Mutating a minibinder against VPA1222

The target is the UPF0213 protein VPA1222: MSESVEQHWSVYLIRNNRNALYCGVTNDIERRFKQHQLGKGAKALKGKGPLVLEWSTSFDSKVTAMRAEYFIKQLTKSKKEQLVELKALIAVDDNQQVMFESCSQS

The starting design is an 85-residue minibinder: QPSPYKIYFKEGNVLIFLLRRGDKYYVTLQAKRNGRTYFYTERVSKRDGRRVYRLLKKAKSKKDLYAIVSFLAPIFKKLLDFALQ

Structure prediction before any mutation:
Amino acid sequence: MSESVEQHWSVYLIRNNRNALYCGVTNDIERRFKQHQLGKGAKALKGKGPLVLEWSTSFDSKVTAMRAEYFIKQLTKSKKEQLVELKALIAVDDNQQVMFESCSQS
Amino acid sequence: QPSPYKIYFKEGNVLIFLLRRGDKYYVTLQAKRNGRTYFYTERVSKRDGRRVYRLLKKAKSKKDLYAIVSFLAPIFKKLLDFALQ
């Protein structure tokens, strides 16, 4: 059993007013999402409100989170939607390779 | 705003942790099996977050993991079962 105060690295998907999904990574999801909402974040999201934080997951290291962000950015919209709908999960293997894993065969 | 904090419990192939940022609470489960680690995070109510916090502080065994996930989204139990088979 352990307790600590530390930063988490999260990867997330934000939906804009055109129904597109933007992928980012941060160590403070609440602050970063607020920045995006205020038009002080990513250029791709400026003026595209209202914004919705549709999905996120946390990782135990920055490196893994950054690899996951890169991987998720390359996914098709359909696969990003499956993450949002909880029809798929992100997995990481022992070689730090990030994978998309469908949950359809529960 | 106070610094965010994390409290966690690890048992076998499972790591579960609670993150608080302001009045928002997030529960993450990492489940490792067959060389892969699966990640799932749920944003929970303040009430459930405080309950998870208390349970994590006392957690000592697999039974405690099941107690924690018993009132969270069903996917948590599925991942727990998957990892602890």

The binder's fourth strand and the preceding loop make backbone hydrogen bonds with target Ile90, Val92 and Asp94. Its other strands reach target His8 and Asn27 through Glu30, while its third helix rests against target Leu89. The structures are computed, not measured, so read every outcome as a prediction. Each design is made from, and compared with, the best so far, which I call the baseline.

The first design changes binder Leu19 to His and Leu79 to Phe. These leucines lie against target His8 and Leu89, respectively. The variant is predicted to associate less readily than the baseline and is dropped. It has no reliable bound arrangement, so contacts cannot tell us which mutation is responsible.

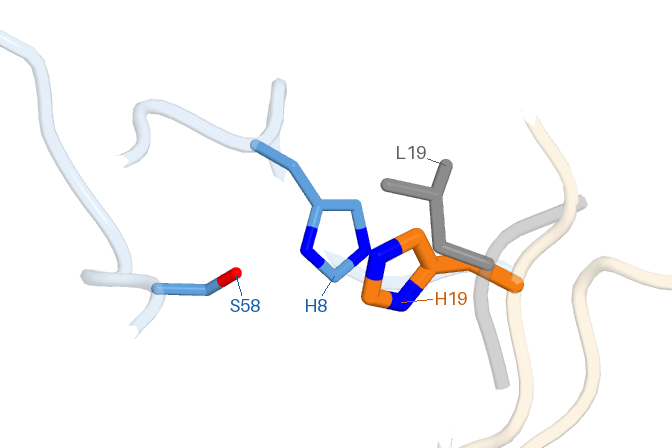
Leu19 to His, with the old side chain gray, the new one orange, and target His8 and Ser58 blue. Throughout, dashed lines are the polar contacts of just the one model drawn; the text follows the consensus of the predictions, so the two can differ.

Next come Lys24 to Arg and Phe39 to Ile. The lysine touches target Glu30, and the phenylalanine, on strand 4, meets target Phe59 and Val92. For this binder, the pair is expected to hinder binding, so neither stays. The binder's placement is again uncertain.

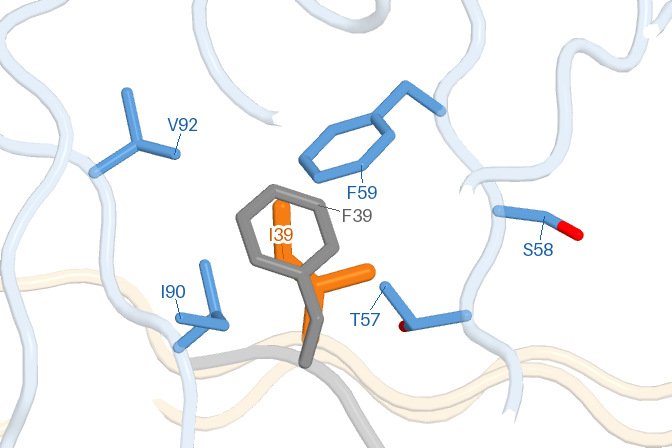
Phe39 to Ile beside target Phe59, Ile90 and Val92.

Another design combines Phe39 to Ile with Lys6 to His, on strand 1 against target His8. In the prediction, this seems to diminish affinity greatly, and it is discarded. No dependable complex emerges. The shared isoleucine may be a poor substitute for an aromatic ring, but neither design isolates it.

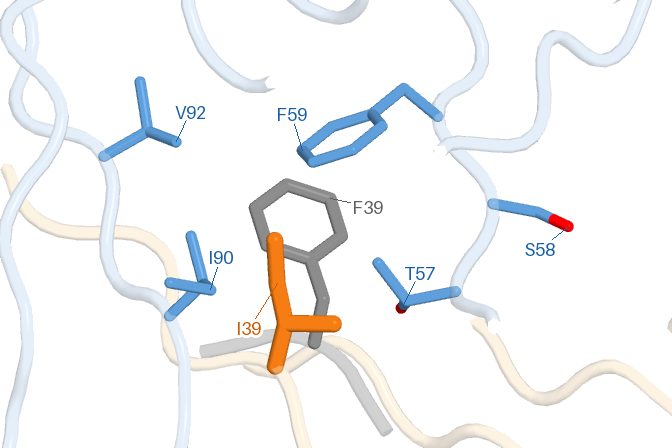
Phe39 to Ile amid target Thr57, Ser58, Phe59, Ile90 and Val92.

Phe17 to Val shrinks a strand 2 residue that contacts target His8 and Ser58. What this does to predicted binding is strengthen it, and Val17 joins the baseline. The valine makes no persistent target contact. Perhaps the ring crowds the interface and a smaller side chain lets its neighbours settle.

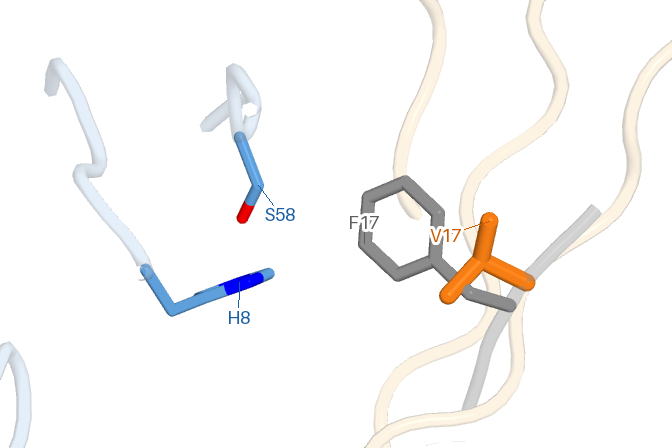
Phe17 to Val near target His8 and Ser58.

Tyr26 to Phe alters a strand 3 residue that leans on target Ile29 and hydrogen-bonds to target Glu30. This likely disfavors complex formation, as modelled, so Tyr26 stays. The ring still meets Ile29, which points to the missing hydroxyl and its hydrogen bond as the cause.

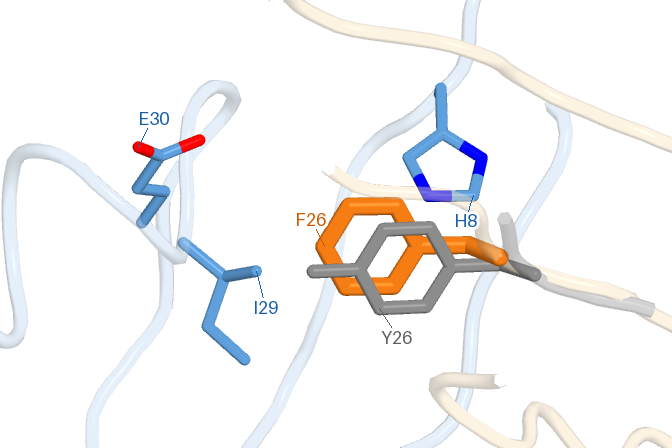
Tyr26 to Phe with target His8, Ile29 and Glu30.

Tyr26 to Phe then appears with Tyr8 to Ser, at a strand 1 position that grazes target Met1. The variant gives a predicted affinity loss and is set aside. Ser8 brushes target Met1 and Ser2, while Phe26 contacts target Ile29 and Glu30. The hydrogen bond is again absent, a plausible common cause.

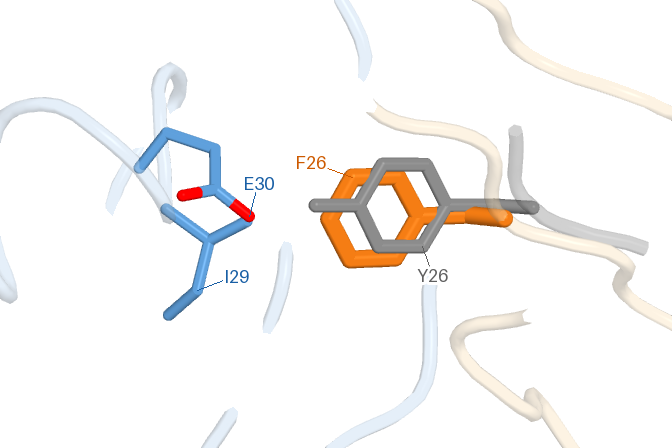
Tyr26 to Phe beside target Ile29 and Glu30.

Arg20 to Lys comes with Tyr40 to Leu. The arginine has no stable target partner, while the tyrosine, on strand 4, touches target Leu86 and Leu89. This design is predicted to associate far more readily and becomes the baseline. Lys20 also lacks a partner, Leu40 keeps Leu89, and binder Ile75 shifts from target Leu89 to Leu86 and Cys103. Leucine may fit this nonpolar patch better, though the two mutations' effects cannot be separated.

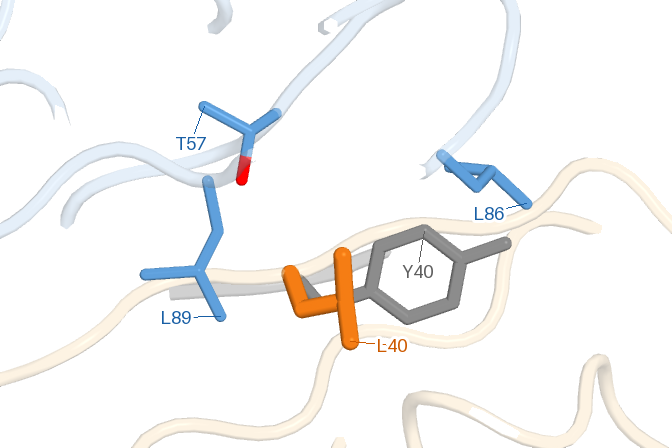
Tyr40 to Leu with target Thr57, Leu86 and Leu89.

Gln30 to Ile replaces a strand 3 residue that just reaches target Asp60. For this binder, the mutation helps computed binding and is carried forward. Ile30 has no lasting target contact, but binder Thr28 now meets target Ser58 and binder Phe39 meets target Asp60, while binder Thr41 loses a hydrogen bond to target Thr57. Isoleucine suits beta strands, so it may act by steadying the sheet.

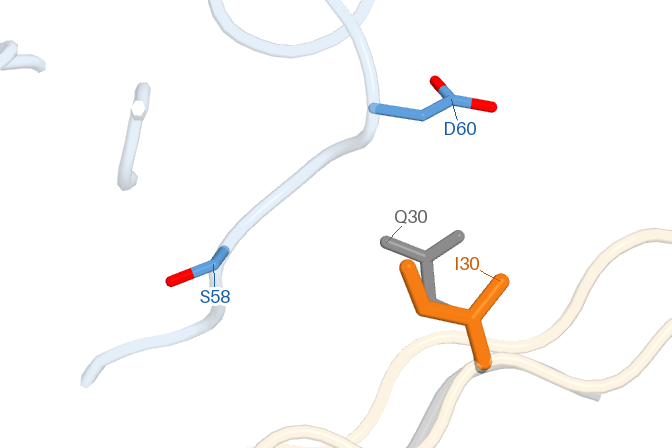
Gln30 to Ile near target Ser58 and Asp60.

Lys10 to Arg is paired with Leu19 to Gln. The lysine makes no regular contact, while the leucine now sits against target Val5 and His8. The pair seems to diminish modelled affinity sharply and is rejected. Arg10 remains unengaged and Gln19 keeps only His8, although binder Thr41 regains its bond to target Thr57. Lost hydrophobic contact at position 19 is the likelier cause.

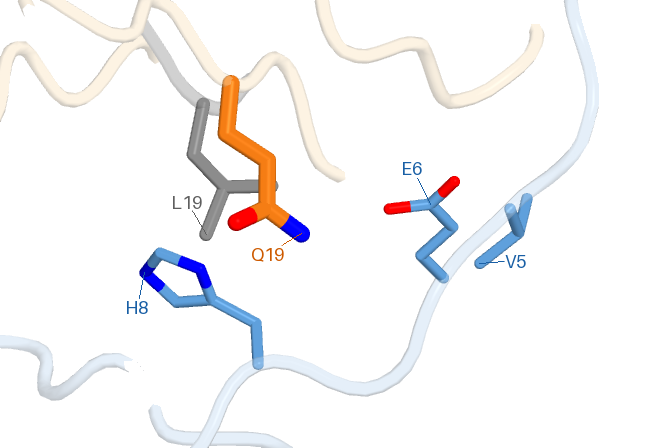
Leu19 to Gln with target Val5, Glu6 and His8.

Now take Leu19 to Gln alone. Its predicted effect on binding is to weaken it greatly, so Leu19 stays. The glutamine only skims target His8 and Ser58. Binder Arg21 loses its hydrogen bond to target Asn27 and its packing against Asp28, and binder Thr28 leaves Ser58. This mutation suffices for a large loss, probably because a polar amide cannot anchor this region as leucine does.

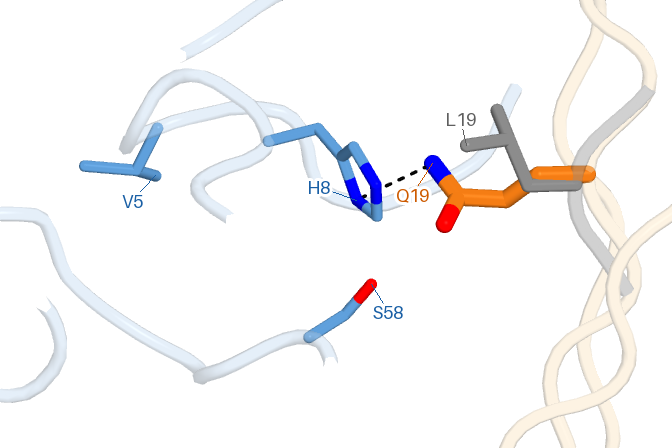
Leu19 to Gln with target Val5, His8 and Ser58.

Thr41 to Ser trims a strand 4 residue that touches target Thr57 and hydrogen-bonds to the backbone of target Ser58. In the model this likely leaves complex formation about unaffected, and the baseline stands. Serine keeps both interactions, suggesting that the methyl group is dispensable.

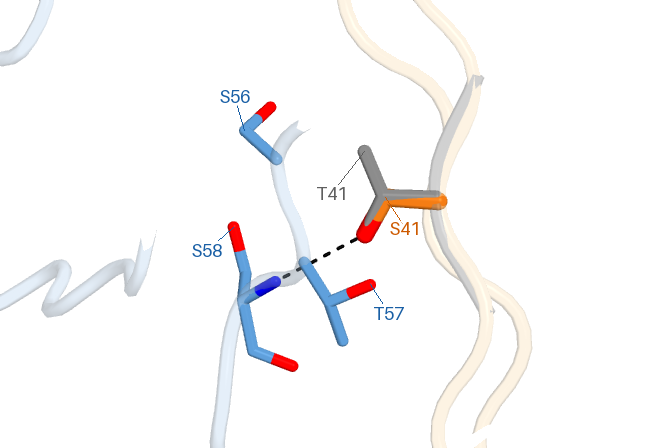
Thr41 to Ser beside target Ser56, Thr57 and Ser58.

Arg36 to Asn changes a strand 4 residue that contacts target Met99 and forms a salt bridge with target Glu101. The result is near parity in predicted affinity, and Arg36 is retained. Asparagine touches target Asp93 and Met99 without the bridge, which apparently adds little or is compensated.

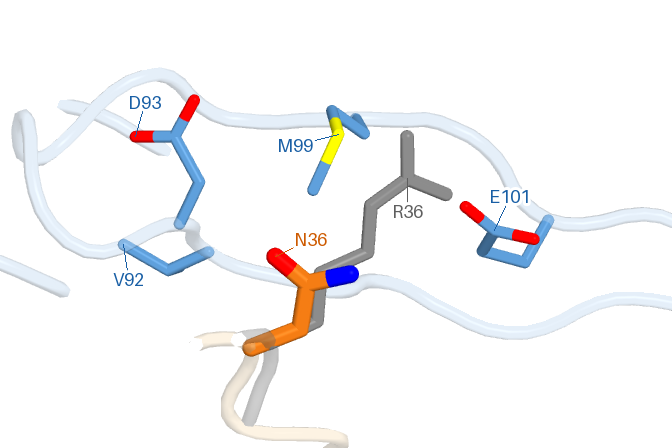
Arg36 to Asn with target Asp93, Met99 and Glu101.

Lys6 to Asn comes with Ile75 to Gln. The lysine now forms a salt bridge with target Glu3, and the isoleucine, on helix 3, nestles against target Leu86, Ala88 and Cys103. The variant is expected to associate less readily and is dropped. Asn6 merely grazes target Ser4 and His8, and Gln75 keeps only Leu86. The lost charge pair, the reduced packing or both could be responsible.

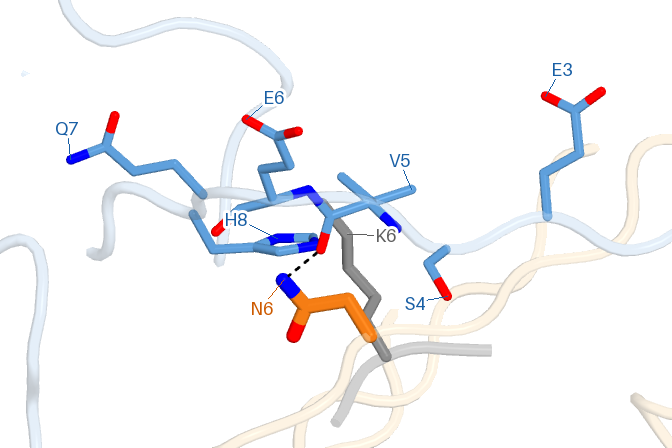
Lys6 to Asn alongside target Glu3 through His8.

Ile75 to Val puts a shorter nonpolar side chain against that same patch. For this binder, the mutation is predicted to be roughly binding-neutral, and Ile75 stays. Valine holds target Leu86 and Cys103 but not Ala88, so that contact appears minor.

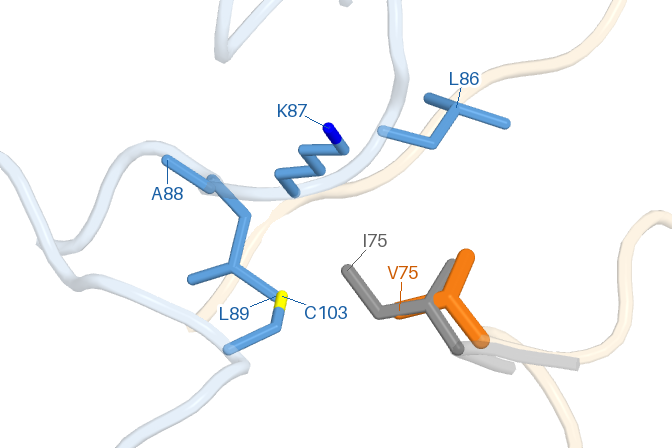
Ile75 to Val near target Leu86, Ala88 and Cys103.

Phe39 to Gln replaces the ring lying against target Phe59, Asp60 and Val92. This seems to diminish predicted affinity severely and is not kept. The binder docks differently, with Gln39 against target Trp55, Thr57 and Leu89 and hydrogen-bonded to target Ser56, Thr57 and Ile90. The ring probably helps hold the paired strands in register, which would also fit both Ile39 designs.

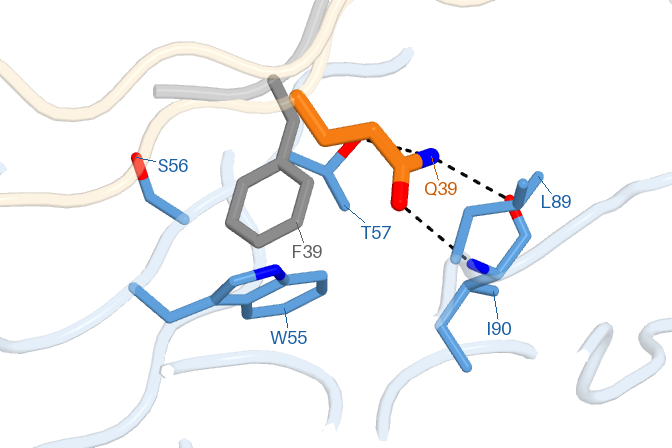
Phe39 to Gln, with the old binder laid onto the new pose, near target Trp55, Ser56, Thr57, Leu89 and Ile90.

Arg21 to Ala shortens a strand 2 residue that forms a salt bridge with target Asp28 and hydrogen-bonds to the backbone of target Val5 and Asn27. What this does to computed binding is leave it about as is, so the baseline holds. Alanine only brushes target Glu30, and the contacts do not explain why losing those bonds costs so little.

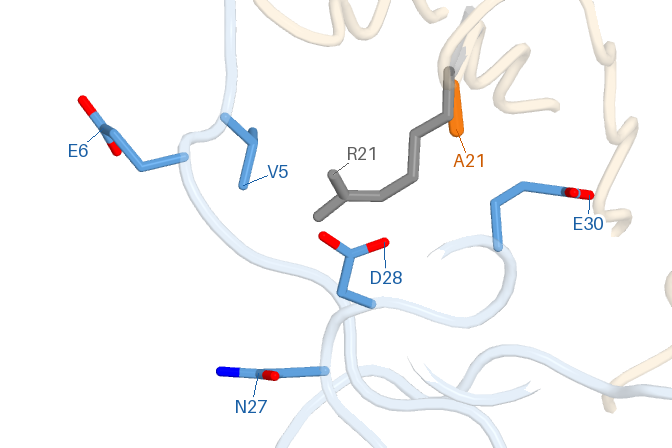
Arg21 to Ala with target Val5, Asn27, Asp28 and Glu30.

The best design carries Phe17 to Val, Arg20 to Lys, Gln30 to Ile and Tyr40 to Leu. Its interface is modelled with confidence, and it is predicted to bind far better than the start.

Its sequence is: QPSPYKIYFKEGNVLIVLLKRGDKYYVTLIAKRNGRTYFLTERVSKRDGRRVYRLLKKAKSKKDLYAIVSFLAPIFKKLLDFALQ

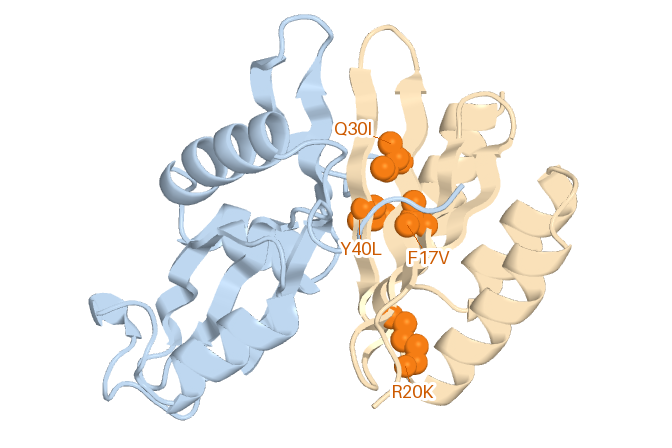
The final complex, with the target pale blue, the binder pale orange and the side chains that differ from the start as orange spheres.

Against this target, the predictions favor a strand paired with target Ile90 through Asp94, supported by well-fitted nonpolar side chains. The main binder positions appear to be an aromatic Phe39 against target Phe59 and Val92, a hydrophobic Leu19 against target Val5 and His8, and Tyr26 offering its hydroxyl to target Glu30. They also favor valine over phenylalanine at binder position 17, isoleucine at 30, and Leu40 together with Lys20.

Binder position 75 accepts isoleucine or valine, position 41 accepts threonine or serine, and the salt bridges from Arg21 and Arg36 each look dispensable. For predicted affinity, avoid polar replacements at 19 or 39, removing the hydroxyl at 26, and combining Asn6 with Gln75.